Client: How does a binder grip a mostly helical surface where exposed aromatic rings lie among acidic and basic side chains? Covering the rings could mean burying charges too. The target is a bacterial polynucleotide kinase.

Target: MNKTIFVDIDGTIFKQKANLSDVFNEDLEILPGVKEAFDSWNWKGYRIIITTGRKESTREATERSLKSAGLFWDHLLMGLDAGGQRIVINDHNPHYPANKTARSFEVGRDEGFGEDLINV

Starting minibinder: MEEREVEELLEALARGELDPGERREVAFRIISILSKYLGPPPPRFVERVAALAASDTEEGAEDLLFLLQRSFEEAKYVARRRAR

Consultant: It has to balance nonpolar contact against the cost of stripping water from charged groups. Every structure and binding effect here is a computed estimate, not a measurement.

Client: Does Arg44→Gln, in the binder's third helix, help or hurt?

Consultant: It is predicted to hurt. It removes a positive charge, but neither the start nor the variant docks reliably, so contacts offer no explanation.

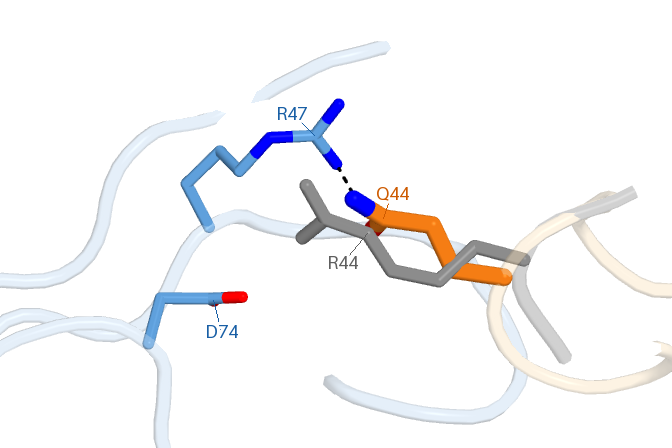
Arg44→Gln near target Arg47 and Asp74, old binder overlaid on the new pose, with the old side chain gray, the new orange and target residues blue. Here and below, any dashes link polar atoms that lie close in one sampled model; the text follows the consensus of the predictions, so the two can differ.

Client: With Pro41→Ser, Arg44→Lys, Phe45→Pro and Leu67→Arg, does the binder hold on differently?

Consultant: Yes, its predicted hold loosens, and its placement stays uncertain. Proline could disturb the third helix, but the accompanying loop and helix mutations obscure the cause.

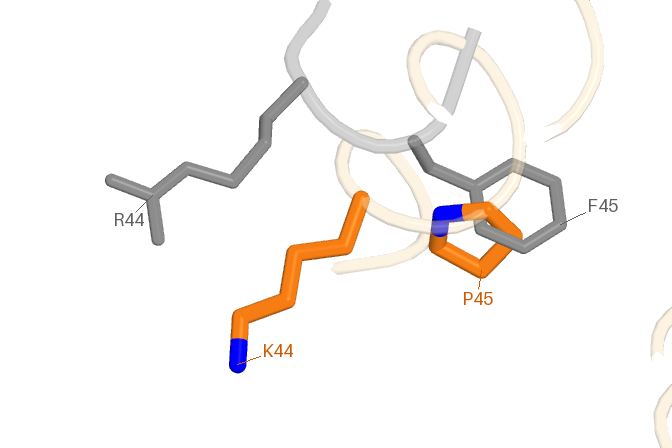
Arg44→Lys and Phe45→Pro, old binder overlaid on the new pose, with no target residue close enough to draw.

Client: How would binding shift with Leu34→Gln and Phe66→Leu?

Consultant: It would likely weaken. The second and fourth helices both lose nonpolar surface, though there is no dependable pose to interpret.

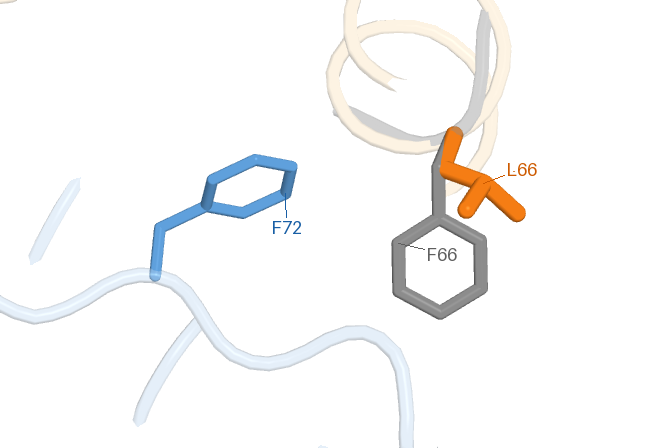
Phe66→Leu near target Phe72, old binder overlaid on the new pose.

Client: Do Leu34→Arg, Ser35→Ile, Leu38→Phe and Pro42→Glu hurt or help?

Consultant: They hurt, by prediction. Reworking the second helix and following loop still gives no settled placement.

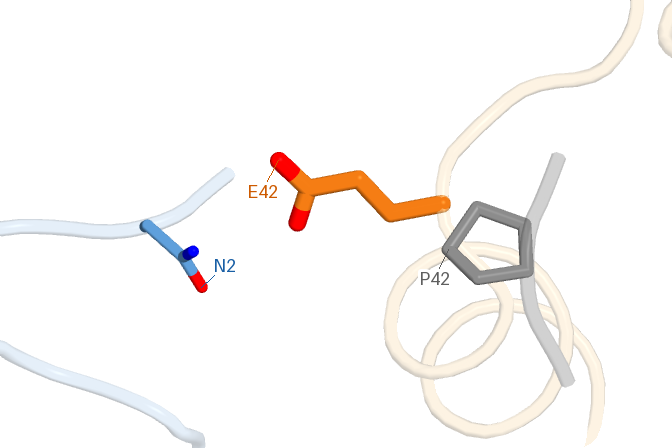
Pro42→Glu near target Asn2, old binder overlaid on the new pose.

Client: Is Arg44→Leu bad news?

Consultant: Yes, for predicted binding. Like glutamine, leucine removes the charge and leaves the docking unresolved. We keep the starting design.

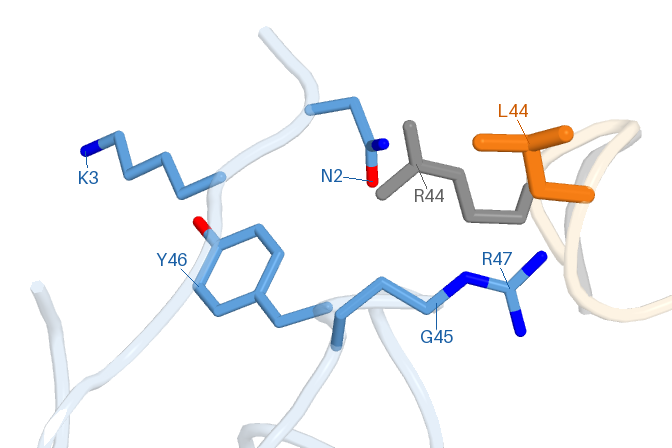
Arg44→Leu with target Asn2, Lys3, Gly45, Tyr46 and Arg47.

Client: What happens with Arg48→Lys, in the third helix?

Consultant: Binding probably improves. A credible pose appears, with Lys48 forming a salt bridge to target Asp74. Both side chains are positive, so lysine's smaller tip may simply fit better. This becomes the best design so far.

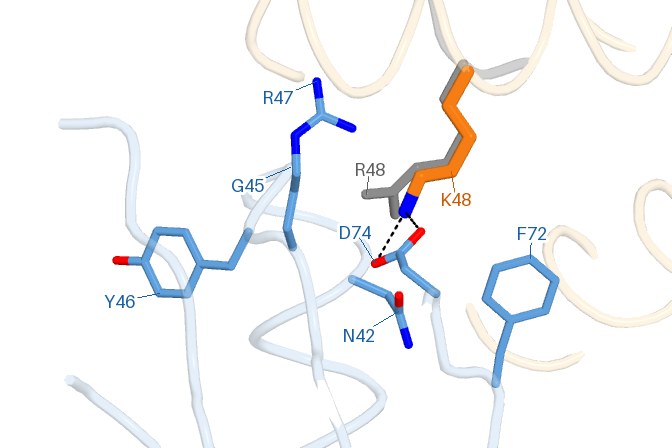
Arg48→Lys with target Asn42, Gly45, Tyr46, Arg47, Phe72 and Asp74.

Client: Does Phe45→Met help or hurt?

Consultant: It hurts predicted binding badly. This third-helix ring rests against target Asn42 and Trp43, and with methionine the pose becomes unreliable. A flexible chain may not replace that broad, rigid surface.

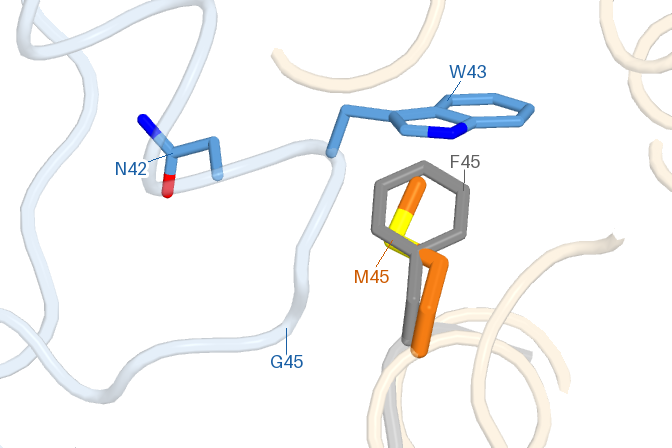
Phe45→Met with target Asn42, Trp43 and Gly45.

Client: Does Phe66→Tyr, in the fourth helix, change the hold?

Consultant: Yes, the modelled hold weakens. Phenylalanine lies against target Lys67, Gly70, Leu71 and Phe72. Tyrosine keeps most of that and hydrogen-bonds to the target backbone at Lys67, Gly70 and Leu71. The contacts don't explain the loss, but extra hydrogen bonds evidently guarantee nothing.

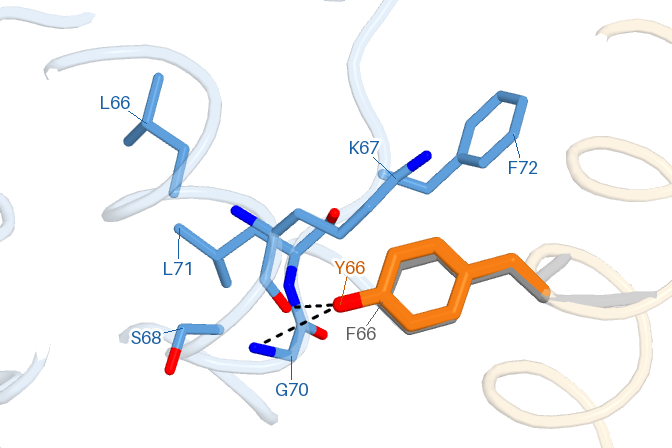
Phe66→Tyr with target Leu66, Lys67, Ser68, Gly70, Leu71 and Phe72.

Client: How would Ser35→Glu, Arg44→Tyr, Asp63→Leu and Leu67→Ile shift binding?

Consultant: It would likely weaken sharply, with no trustworthy pose left. Beforehand, binder Arg44 hydrogen-bonds to the backbone of target Lys3 and Gly45, while binder Asp63 and Leu67 touch target Phe72. No single mutation can be blamed.

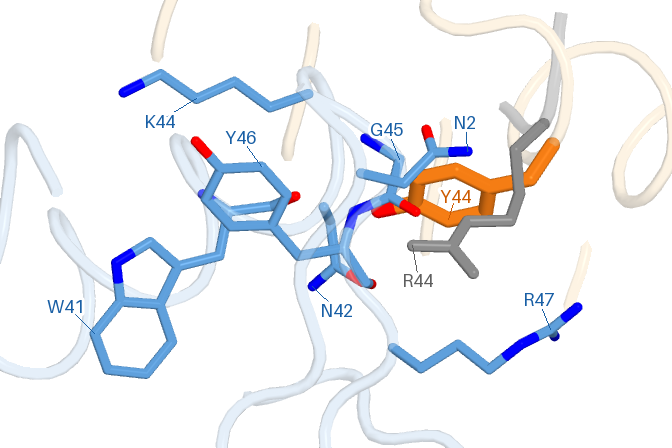
Arg44→Tyr overlaid on the earlier pose, near target Asn2, Gly45 and Arg47.

Client: Do Arg44→Glu, Phe66→Asn, Arg70→Lys and Glu74→Met hurt or help?

Consultant: Neither, in the predictions, though the binder sits differently. Its Glu44 and Asn66 contribute little contact. Position 70 trades a salt bridge with target Asp39 for one with Asp74, and binder Met74 meets target Asn42 and Phe72. Gains may offset losses, and the variant is set aside.

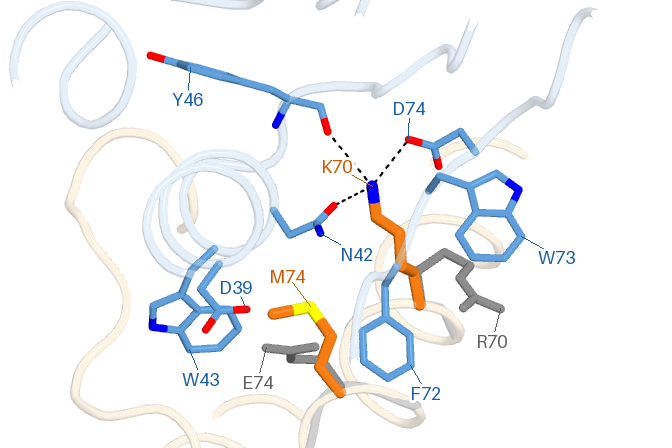
Arg70→Lys and Glu74→Met near target Asp39, Asn42, Phe72 and Asp74, old binder overlaid on the new pose.

Client: Are Arg44→Trp and Arg81→Val bad news?

Consultant: Yes, predicted binding falls steeply and the docking becomes uncertain. Arg81, in the fourth helix, has no lasting contact to lose, so suspicion falls on replacing Arg44 and its backbone hydrogen bonds, without proof.

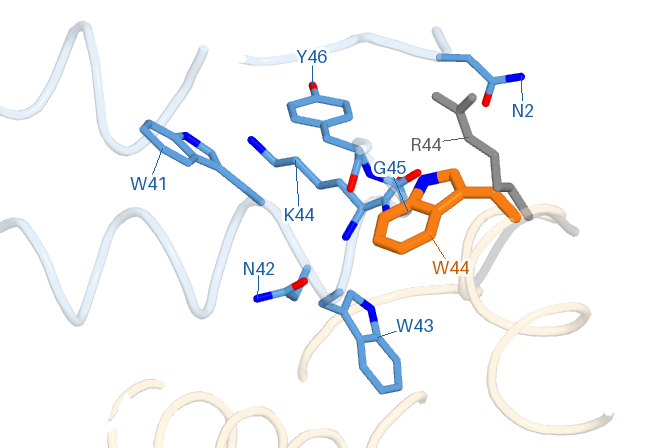
Arg44→Trp overlaid on the earlier pose, near target Asn2, Lys44 and Gly45.

Client: What happens with Leu38→Tyr and Arg70→Trp?

Consultant: Binding probably deteriorates severely. Binder Leu38 leans on target Trp43, and binder Arg70 pairs with target Asp39. With the aromatic replacements no clear pose survives, perhaps because of crowding.

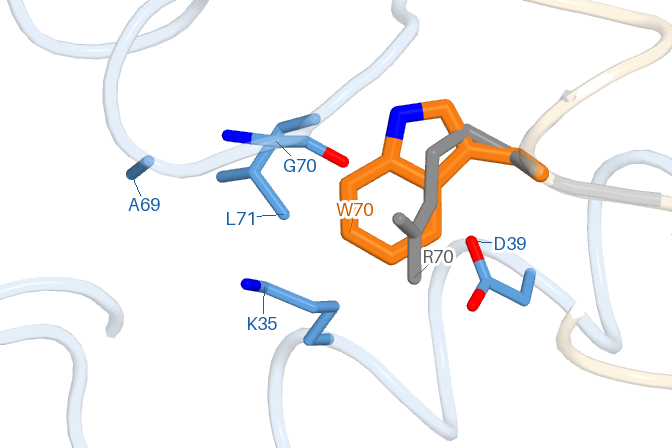
Arg70→Trp overlaid on the earlier pose, near target Lys35, Asp39 and Gly70.

Client: Do Asp63→Gly and Arg70→Ser, both in the fourth helix, help or hurt?

Consultant: They help greatly, by prediction. Arginine's bridge to target Asp39 comes with an awkward closeness to positive Lys35. Serine gives up both and hydrogen-bonds to target Asp39 and Asn42. Gly63 only grazes target Phe72, which binder Lys48 and Leu52 now reach. Smaller side chains may let the helices settle better, though the credit cannot be divided. Both join Lys48 in the best design so far.

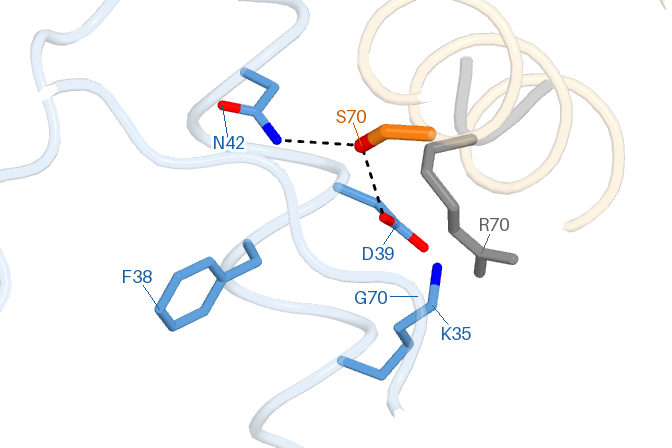
Arg70→Ser with target Lys35, Phe38, Asp39, Asn42 and Gly70.

Client: Does Ser35→Pro change the hold?

Consultant: Yes, the predicted hold slackens. Serine's faint contact with target Trp43 disappears. Proline lacks a backbone hydrogen-bond donor, so distortion of the second helix may matter more.

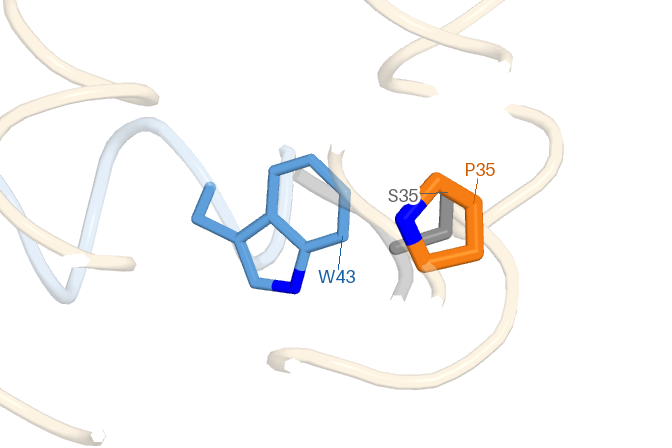
Ser35→Pro with target Trp43.

Client: How would Ser71→Lys shift binding?

Consultant: It would likely weaken drastically. This fourth-helix serine sits against target Trp43, and lysine leaves no convincing pose. There is probably too little room for a long, charged chain.

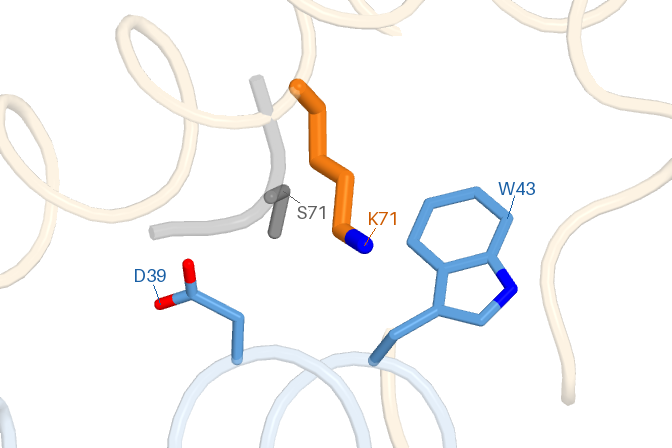
Ser71→Lys with target Asp39 and Trp43.

Client: Do Ile31→Pro and Leu67→Val hurt or help?

Consultant: They are predicted to hurt a great deal. Position 31 brushes target Trp43 either way, but proline may kink the second helix. Shortening binder Leu67 keeps contact with target Phe72 and loses Asn42. Either could be responsible.

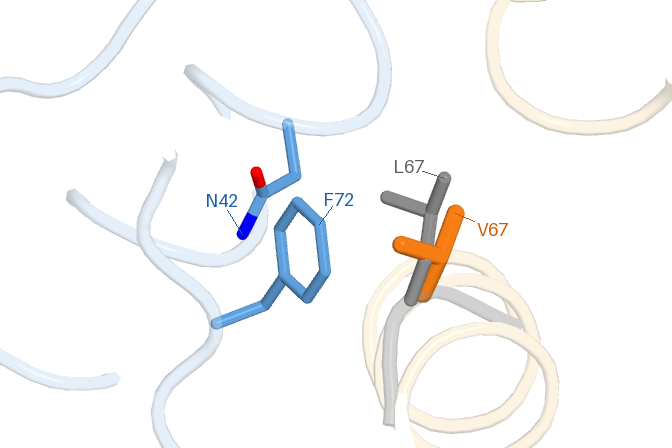
Leu67→Val with target Asn42 and Phe72.

Client: Is Glu73→Asp, in the fourth helix, bad news?

Consultant: No, the prediction is good news. Glutamate hardly meets target Lys35, whereas aspartate forms a salt bridge with it, despite the target's negative Asp39 nearby. The shorter chain may position the charge better. Farther along, binder Tyr77 reaches target Glu36, and binder Arg81 pairs with target Glu115. Asp73 is carried forward.

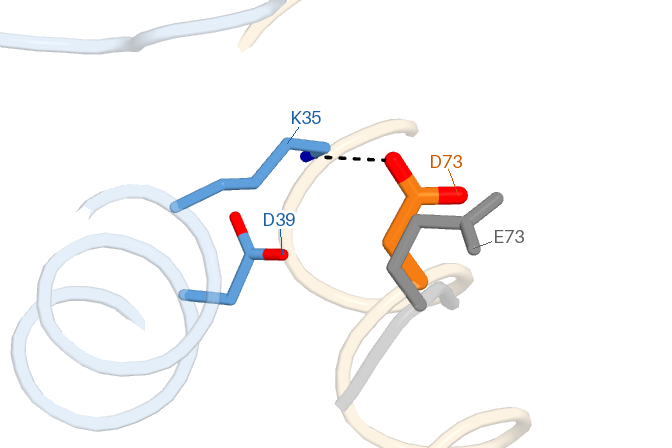
Glu73→Asp with target Lys35 and Asp39.

Client: What happens with Phe66→Ile, Glu74→Tyr, Arg81→Lys and Arg84→Gln?

Consultant: Binding probably improves. In the fourth helix, Ile66 keeps target Lys67 and Phe72 and adds Leu71. Tyr74 removes an acid beside target Asp39 and extends its contact to Trp43. Lys81 preserves the bridge to target Glu115, while position 84, in the tail, stays out of steady contact. Fuller nonpolar coverage is a plausible reason, but no mutation is isolated. All four are kept.

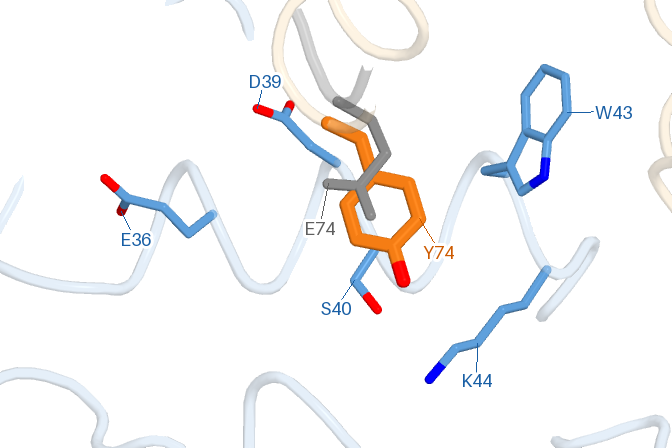
Glu74→Tyr with target Glu36, Asp39, Ser40, Trp43 and Lys44.

Client: Which design comes out best overall?

Consultant: That last variant, with a well-defined modelled interface and far better predicted binding than the start. It carries Arg48→Lys, Asp63→Gly, Phe66→Ile, Arg70→Ser, Glu73→Asp, Glu74→Tyr, Arg81→Lys and Arg84→Gln.

Its sequence: MEEREVEELLEALARGELDPGERREVAFRIISILSKYLGPPPPRFVEKVAALAASDTEEGAEGLLILLQSSFDYAKYVARKRAQ

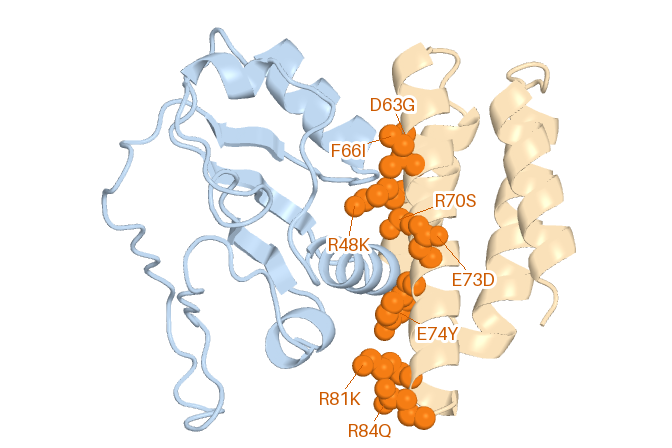
The whole final complex, target pale blue and binder pale orange, with side chains that differ from the start as orange spheres.

Client: So what does this target want from a binder?

Consultant: The predictions favor covering two aromatic residues. Target Trp43 is surrounded by binder Leu34, Leu38, Pro41, Phe45, Ser71 and Tyr74, with a ring preferred at 45 and a small side chain at 71. Target Phe72 takes the nonpolar Leu52, Ile66 and Leu67.

Around these, the predictions favor well-placed charges: binder Lys48 against target Asp74, Glu62 against Lys67, Asp73 against Lys35, and Lys81 against Glu115. A small hydrogen-bonding residue at binder position 70 suits target Asp39 and Asn42, and binder Arg44 supplies a hydrogen bond to the target backbone.

They argue against proline in the second helix, methionine at 45, tyrosine at 66 and lysine at 71. Large aromatics at 38, 44 or 70 also look risky, though those appear only alongside other mutations.